Scientist: The target is a cAMP phosphodiesterase from Synechococcales, possibly just one domain of it: MRPLLVASLLLSPLALPGRAEAAPATREDMTLYTRIAAINVCISRAAKVDFDTAVSIAGETIAQVLKGQHQGQIAQVGTQELSIDELRKGSINSAVIGAVDICPDEVPAEVKTKVQEAIQNNGGG

The starting binder is a nanobody, numbered sequentially along its chain: QVQLVESGGGLVQVGGSLRLSCVVSGSIDVGYFLGWYRQAPGKRREMVADISSYGLTDYAGSVKGRFTISRDNAKKTSYLQMNNVKPEDTGVYYCRLFFFASYWGQGTQVTVSS

A model of the two together, with the target as the first chain:
């Protein structure tokens, strides 16, 4: 008359392997995420979404992935957890840079010029 | 190797103005923020302002309206214009390059005297 005692042994999740542990986003992760964000901007712009909205959506998407999957940590930065605001800023900036490469005609001319100047001069060579 | 070199610190009277500069040397092929942080004696380092590669700015509440961050991408330089300085602005000001890599300058002292 004790059919339910076995259920308590199944509730020992402390032994479950693969508990969701966030690892910092790798360089490969960041390359993929920023490319996805840039493509998203380009697609949104082709669909006539205004630029500010397009970059905000794309940037927020990547920022939330970084927050949720990686606890706001990016390996190239180190072990510091970045705030959601820092993640948004960096993700939007990266999406804009990528959009200039992928779909320059979908980026406002002033923004494109500033980005192209930054890329050319940051290369140092 | 990326290096950040701050300059322009010094003694400034309350209500005065000072302009800090940060020159980036070396090669970085990714988008990044340039920021200014400060640390007063006995306090934690705090964000003052930052600016994206395409000119979007953000400021700490304590400096908004008094400080202006800018960058000149051709010169690889960030500027912090400090106006109407207050005694609480005293501290070491650090330039930061951030997002895919985190680099700090060595800092420049700003001392506000009455």
């Amino acid at each position: 008359m004790r059919p339910l005692l076995v259920a308590s042994l199944l509730l020992s999740p402390l032994a479950l392997p693969g508990r969701a542990e966030a690892a910092p986003a790798t360089r490969e992760d960041m390359t993929l995420y920023t490319r996805i964000a840039a493509i998203n901007v380009c697609i949104s712009r082709a669909a006539k979404v205004d630029f500010d909205t397009a970059v905000s959506i794309a940037g927020e998407t990547i920022a939330q992935v970084l927050k949720g999957q990686h606890q706001g940590q990016i390996a190239q930065v180190g072990t510091q957890e970045l705030s959601i605001d820092e993640l948004r800023k960096g993700s939007i900036n990266s999406a804009v840079i990528g959009a200039v490469d992928i779909c320059p005609d979908e980026v406002p001319a002033e923004v494109k010029t500033k980005v192209q100047e930054a890329i050319q001069n940051n290369g140092g060579g | 190797q990326v290096q950040l070199v701050e300059s322009g610190g010094g003694l400034v009277q309350v209500g005065g103005s000072l302009r800090l500069s940060c020159v980036v040397s070396g090669s970085i092929d990714v988008g990044y923020f340039l920021g200014w942080y400060r640390q007063a004696p006995g306090k934690r380092r705090e964000m003052v302002a930052d600016i994206s590669s395409y000119g979007l700015t953000d400021y700490a509440g304590s400096v908004k309206g008094r400080f202006t961050i800018s960058r000149d991408n051709a010169k690889k330089t960030s500027y912090l214009q400090m106006n109407n300085v207050k005694p609480e602005d005293t501290g070491v000001y650090y330039c930061r390059l951030f997002f895919f890599a985190s680099y700090w300058g060595q800092g420049t002292q700003v001392t506000v005297s009455s």

Colleague: Every structure and binding effect here is a computational prediction rather than a laboratory measurement.

Scientist: What is the expected effect of I28H, in the binder's CDR1, on binding?

Colleague: Essentially none is expected. Ile28 makes a backbone-to-backbone hydrogen bond with the target's Asn122, which histidine only grazes. The pose shifts so that the binder's Val30 meets target residues Ala118, Ile119 and Asn122, while its Ser53 and Tyr54 lose their hold on the target's Asn93. Gains and losses seem to cancel, and the starting design remains our reference, the best so far.

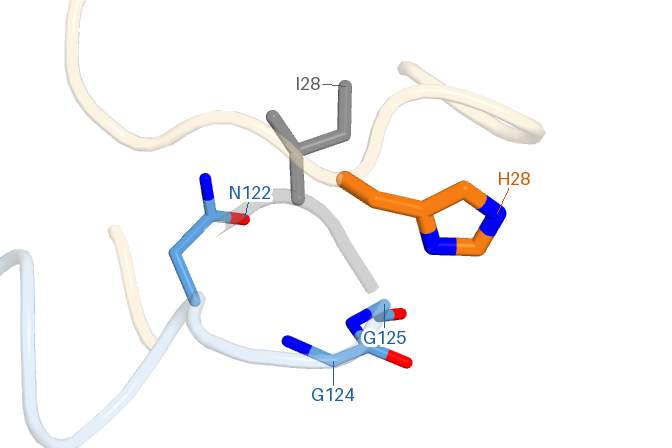
I28H near target residues Asn122, Gly124 and Gly125, with the old side chain gray, the new one orange and the target's residues blue. Each close-up shows one of several predicted models, with close polar atoms joined by dashes; the text follows the consensus of the predictions, so the two can differ.

Scientist: Does R96K, in CDR3, weaken or strengthen binding?

Colleague: It is predicted to weaken it. Arg96 forms a salt bridge with the target's Glu86, and with lysine no reliable pose emerges. The charge is the same, so arginine's longer reach and broader hydrogen-bonding group probably matter.

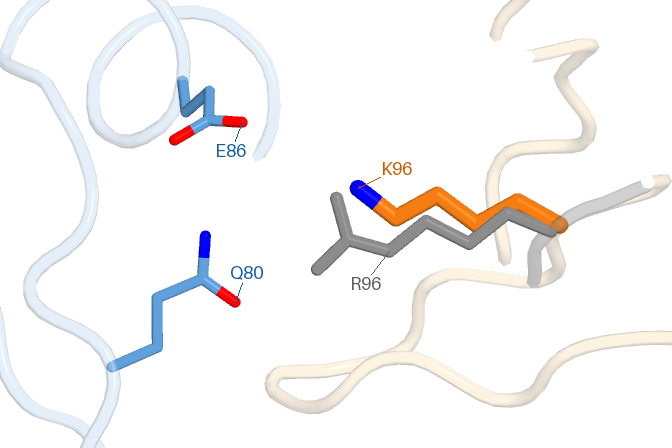
R96K, with the variant laid onto the earlier pose, beside target residues Gln80 and Glu86.

Scientist: Suppose I claim that a variant with D58N, F99Y and F100L binds about as well as the reference. True or false?

Colleague: False; it is predicted to bind worse. In CDR2, Asp58 forms a salt bridge with the target's Lys89, which neutral asparagine cannot do. In CDR3, Phe99 rests against the target's Met30, Ile74 and Gly90, and Phe100 against its Met30, Thr34 and Ser94. The variant's placement is uncertain, and no single mutation can be blamed.

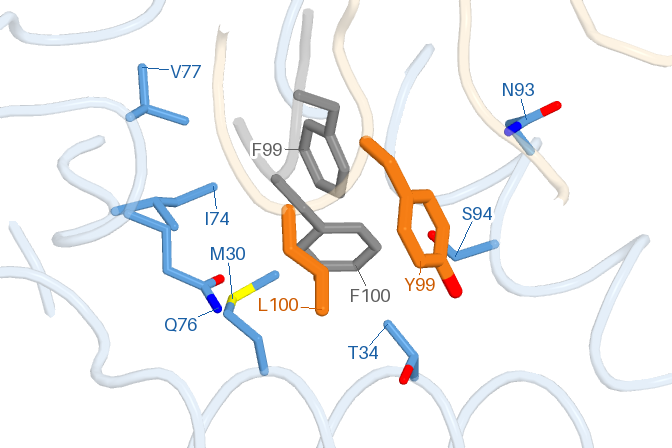
F100L and F99Y among target residues including Met30, Thr34, Ile74 and Ser94.

Scientist: Does F99V alone make a better or a worse binder?

Colleague: A worse one, by the prediction, with no dependable pose. Valine is hydrophobic too, but short and branched. It likely cannot fill the space that the ring occupies between the target's Met30, Ile74 and Gly90.

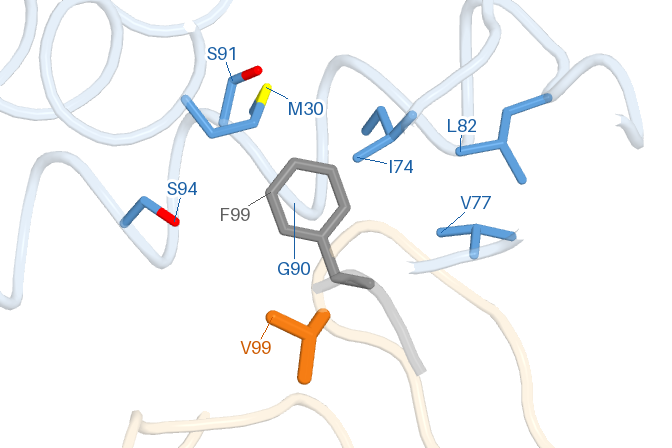
F99V with target residues including Met30, Ile74, Gly90 and Ser91.

Scientist: Would G31L with S52V hurt the binder's grip?

Colleague: Yes, the modelled grip weakens. Gly31 in CDR1 and Ser52 in CDR2 both brush the target's Asn93, and Gly31 also skims its Ile97. Larger side chains might crowd that helix, but without a trustworthy pose that is a guess.

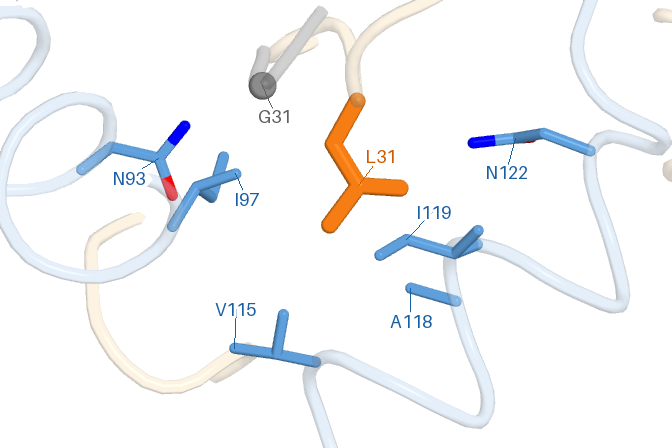
G31L near target residues including Asn93, Ile97, Ala118 and Ile119.

Scientist: Is binding preserved, improved or reduced after S27D, I28S and S53E?

Colleague: Reduced, according to the prediction. Ser27 lightly touches the target's tail from Asn122 to Gly124, Ile28 bonds to the backbone of that Asn122, and Ser53 hydrogen-bonds to the target's Asn93. The variant finds no convincing pose, so I cannot say which contact suffers.

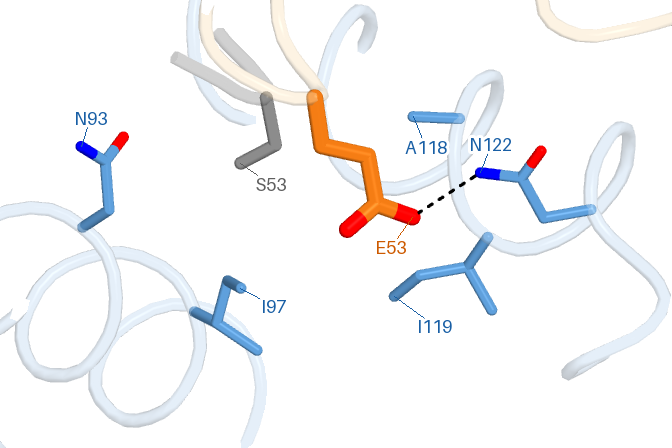
S53E near target residues including Asn93, Ile97 and Ala118.

Scientist: What should we expect from G31P with S102T?

Colleague: Binding is expected to diminish, and the pose becomes uncertain. Proline restricts a backbone that glycine leaves flexible, while threonine adds a methyl group where Ser102, in CDR3, sits against the target's Val77. Either could disturb the fit.

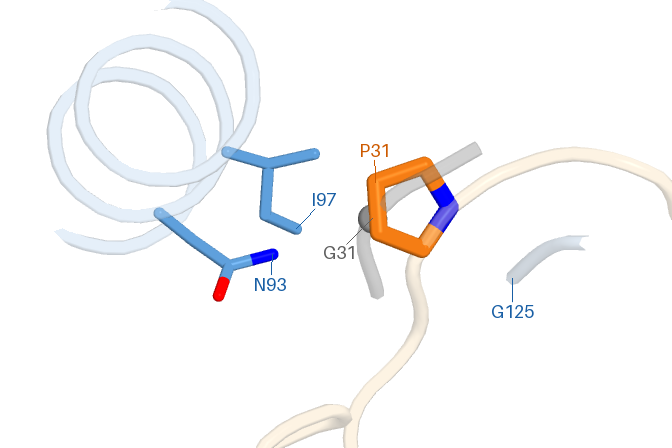
G31P with target residues Asn93, Ile97 and Gly125.

Scientist: Do G31S and F33G, both in CDR1, strengthen or weaken binding?

Colleague: They weaken it in the prediction, leaving no reliable pose. Phe33 covers the target's Lys89, Gly90 and Asn93, and glycine has no side chain to do that. This is a plausible cause, though Gly31 changes too.

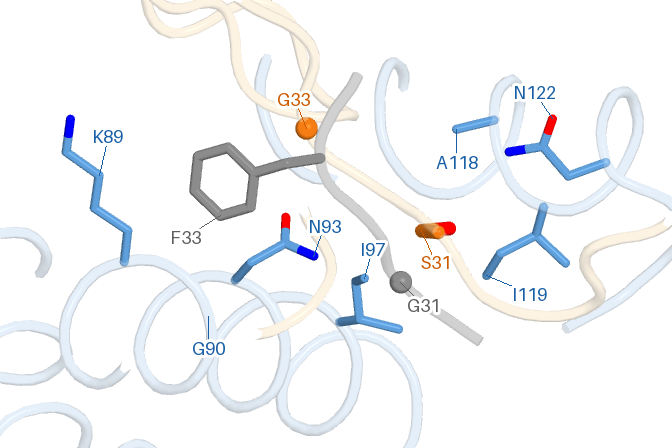
G31S and F33G with target residues including Lys89, Gly90, Asn93 and Ile97.

Scientist: True or false: a variant with F33I and F100Y binds about as well as the reference?

Colleague: False; it is predicted to bind far better and becomes the new reference. Ile33 covers the same target residues as phenylalanine, so a ring appears unnecessary there. Tyr100 stays against the target's Met30 and gains a hydrogen bond to its Thr34, which suits a partly polar patch. The binder's Tyr54 loses contact with the target's Asn93. The two mutations arrive together, so neither gets sole credit.

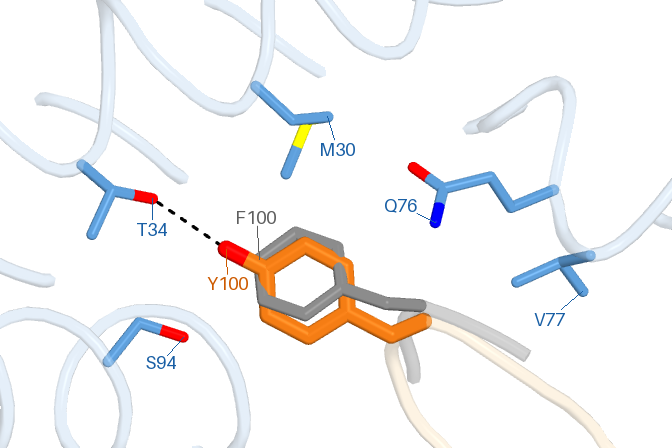
F100Y with target residues including Met30, Thr34 and Ser94.

Scientist: On that reference, does G31P alone give a better or a worse binder?

Colleague: The prediction is a worse binder. Proline keeps Gly31's backbone hydrogen bond to the target's Asn93 and adds packing against its Ile97, Ala118 and Ile119. The binder's Phe99 also reaches that Asn93, but its Ser53 loses a backbone bond to it. The added contact does not pay off, perhaps because this loop needs glycine's small size or flexibility.

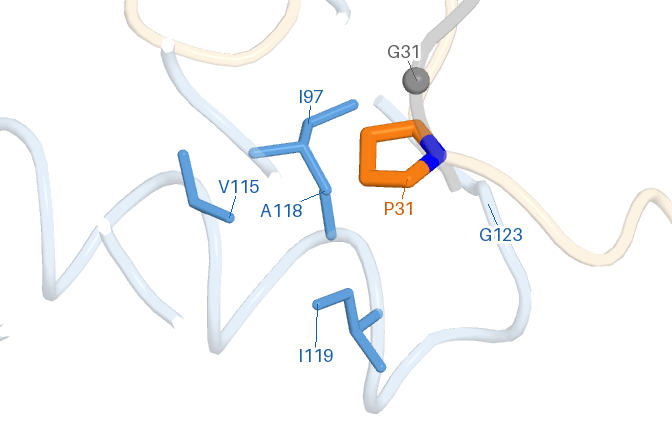
G31P, with the old binder laid onto the new pose, near target residues including Ile97, Ala118 and Ile119.

Scientist: Would S27G with Y100K hurt the grip?

Colleague: Yes, the computed binding is far weaker. Position 27 has no lasting target contact before or after. Lys100 gives up tyrosine's packing on the target's Met30 and its bond to Thr34, merely grazing target residues Gln76, Val77 and Ser94. New backbone bonds from the binder's Ile28 and Asp29 to the target's Asn122 do not compensate. Lysine is the likelier culprit, but it is not tested alone.

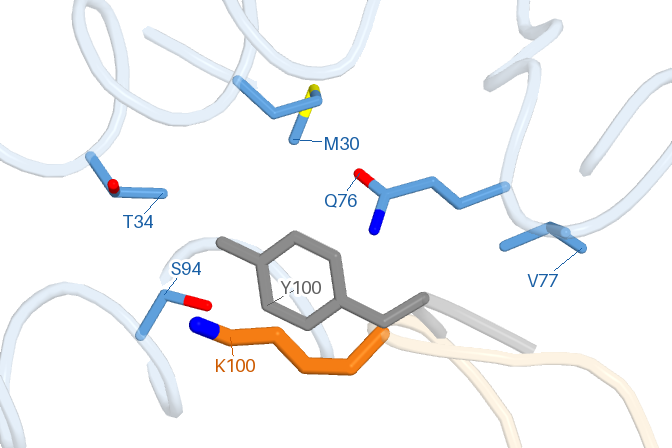
Y100K with target residues Met30, Thr34, Gln76, Val77 and Ser94.

Scientist: Is binding preserved, improved or reduced following Y54N, in CDR2?

Colleague: It is predicted to be greatly reduced, with no credible pose. Tyr54 lies against the target's Val96 and Val111. Small, polar asparagine is presumably a poor cover for those hydrophobic side chains.

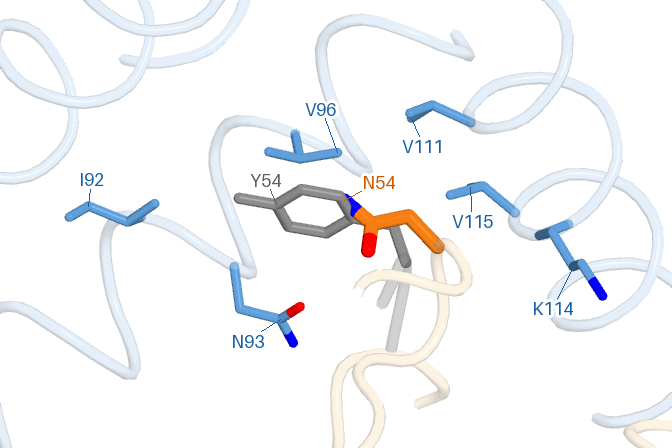
Y54N with target residues including Asn93, Val96 and Val111.

Scientist: What is the expected effect of D50G with F99I?

Colleague: A large expected loss of binding, and the pose is unresolved. Glycine removes the salt bridge from Asp50, in CDR2, to the target's Lys89. Isoleucine replaces a ring that in this reference fills a pocket of target residues Met30, Leu66, Ile74, Leu87, Gly90 and Ser91. That echoes F99V, although either mutation could be responsible.

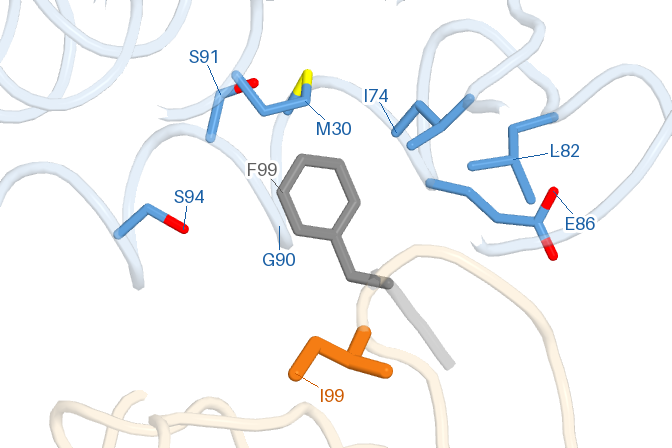
F99I, with the variant laid onto the earlier pose, among target residues including Met30, Ile74, Gly90 and Ser91.

Scientist: Does I28F weaken or strengthen binding?

Colleague: It strengthens predicted binding, and this variant becomes the reference. Ile28 has by now only a glancing contact with the target's Asn122, whereas Phe28 makes a backbone hydrogen bond to it. The binder's Tyr100 also gains a hydrogen bond to the target's Ser94. Since the ring makes neither bond, it may help indirectly by settling the loop.

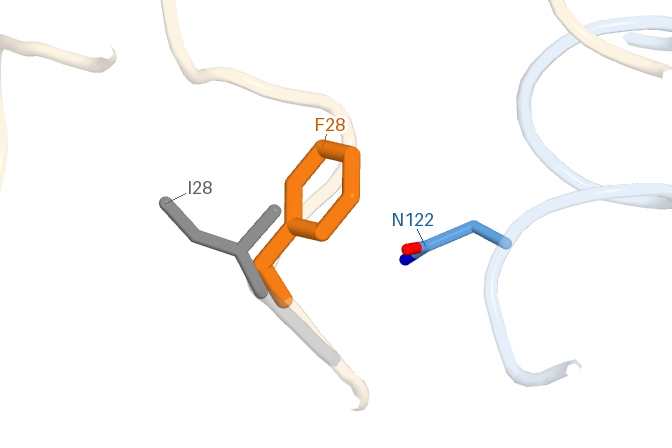
I28F beside the target's Asn122.

Scientist: My claim is that S53E, F99Y and Y100E together leave binding about equal. True or false?

Colleague: False; the variant is predicted to bind better and takes over as the reference. Glu53 keeps serine's hydrogen bonds to the target's Asn93. Tyr99 fills the same pocket as phenylalanine and adds a hydrogen bond to the target's Ser91. Glu100 only skims the surface, giving up tyrosine's packing on the target's Met30 and Thr34 and its bond to Ser94. The binder's Gly31 also loses its bond to the target's Asn93.

The Tyr99 hydroxyl is an attractive explanation, but nothing isolates it. S53E and F99Y each appear in a poorer variant earlier, so a combination's result is no verdict on each member.

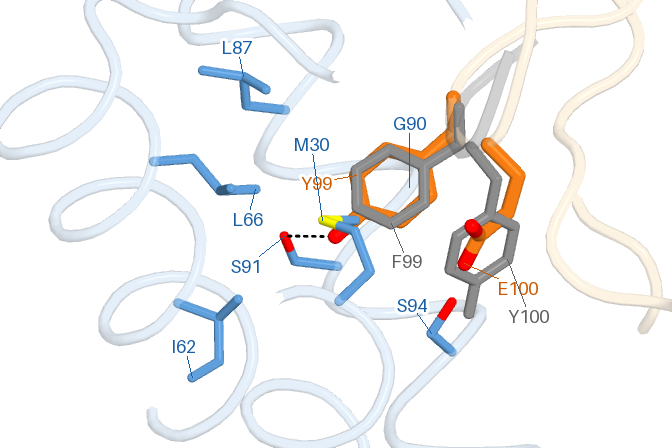
F99Y and Y100E with target residues including Met30, Leu66, Leu87, Ser91 and Ser94.

Scientist: Do F28Y and D29N make this a better or a worse binder?

Colleague: Neither; predicted binding stays comparable, so the reference stands. Tyr28 keeps Phe28's backbone bond and packing with the target's Asn122 and adds another hydrogen bond, and the binder's Val30 now meets that residue too. Asn29 loses aspartate's faint contact with the target's Asn122 and Gly125. Extra bonds at this probably flexible tail may be worth little.

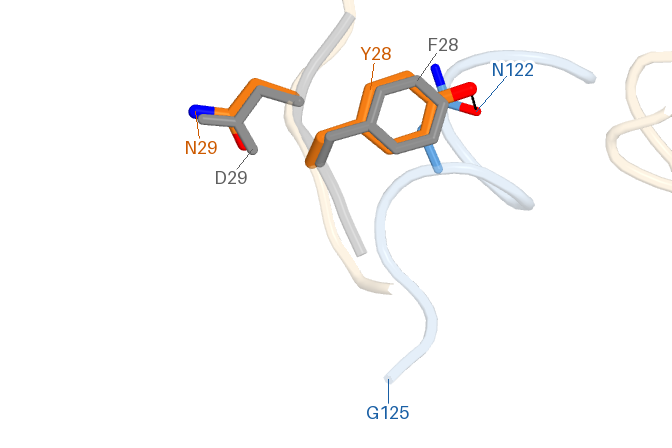
F28Y and D29N beside target residues Asn122 and Gly125.

Scientist: Would G26Q with E100Q hurt the grip?

Colleague: Yes, the prediction is far weaker binding. Gln26, in CDR1, loses glycine's slight contact with the target's Asn122, and Gln100 skims the surface much as glutamate does. The binder's Phe28 stops packing against that Asn122, and its Ala101 leaves the target's Gln76. These small changes hardly explain so large a drop. Losing glycine's flexibility or glutamate's charge could contribute.

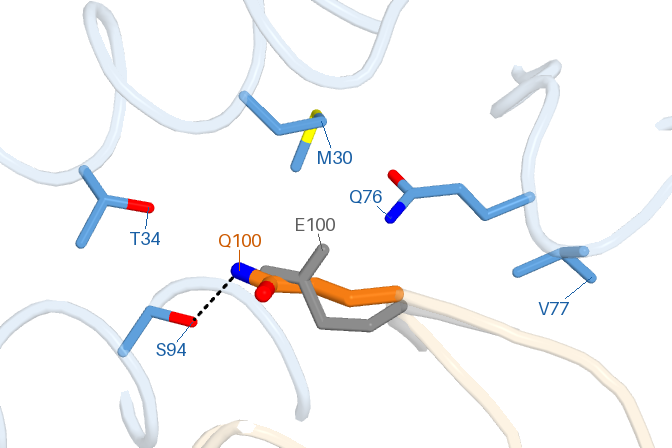
E100Q with target residues Met30, Thr34, Gln76, Val77 and Ser94.

Scientist: Is binding preserved, improved or reduced after Y54L, D58Q and F98D?

Colleague: Sharply reduced in the prediction, with no dependable pose. Leucine replaces the ring lying on the target's Asn93, Val96 and Val111, and glutamine forfeits a salt bridge to its Lys89. In CDR3, Phe98 rests against the target's Glu86, where aspartate would bring like charges together. All three are plausible causes.

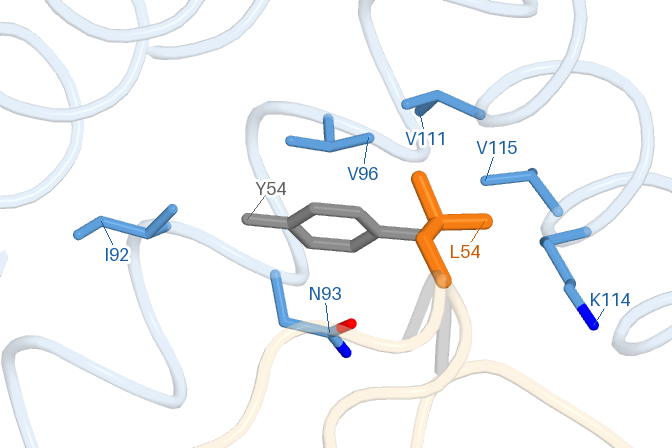
Y54L, with the variant laid onto the earlier pose, near target residues including Asn93, Val96 and Val111.

Scientist: Which design comes out best overall?

Colleague: The current reference, carrying I28F, F33I, S53E, F99Y and F100E relative to the start. It has a confidently modelled interface and is predicted to bind far better than the starting nanobody. Its sequence is: QVQLVESGGGLVQVGGSLRLSCVVSGSFDVGYILGWYRQAPGKRREMVADISEYGLTDYAGSVKGRFTISRDNAKKTSYLQMNNVKPEDTGVYYCRLFYEASYWGQGTQVTVSS

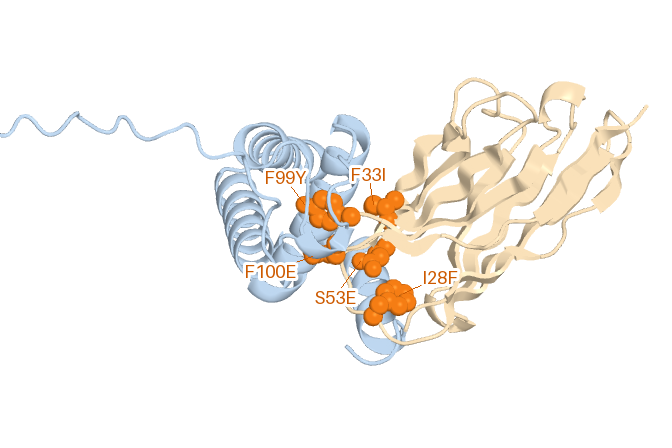
The whole final complex, with the target pale blue, the binder pale orange and the side chains that differ from the start as orange spheres.

Scientist: So what does this target want from a binder?

Colleague: The predictions favor a binder built around the target's helix from Glu86 to Ile97. The target's Glu86 pairs with the binder's Arg96, supported by Phe98 and the framework's Tyr37, while its Lys89 pairs with the acidic Asp50 and Asp58. Binder position 99 suits an aromatic ring in the pocket by the target's Met30 and Ser91, and Tyr54 supplies another over the target's Val96 and Val111.

They also favor a hydrophobic side chain at binder position 33, hydrogen bonding from 53 to the target's Asn93, and phenylalanine or tyrosine at 28, by the target's Asn122. Position 100 is less clear, with tyrosine and glutamate each appearing in improved combinations.

The mutations to avoid, on single-mutation evidence, are lysine at 96, valine at 99, asparagine at 54 and proline at 31. With less certainty, the predictions favor keeping the glycines at 26 and 31 and both acids facing the target's Lys89, and avoiding lysine or glutamine at 100.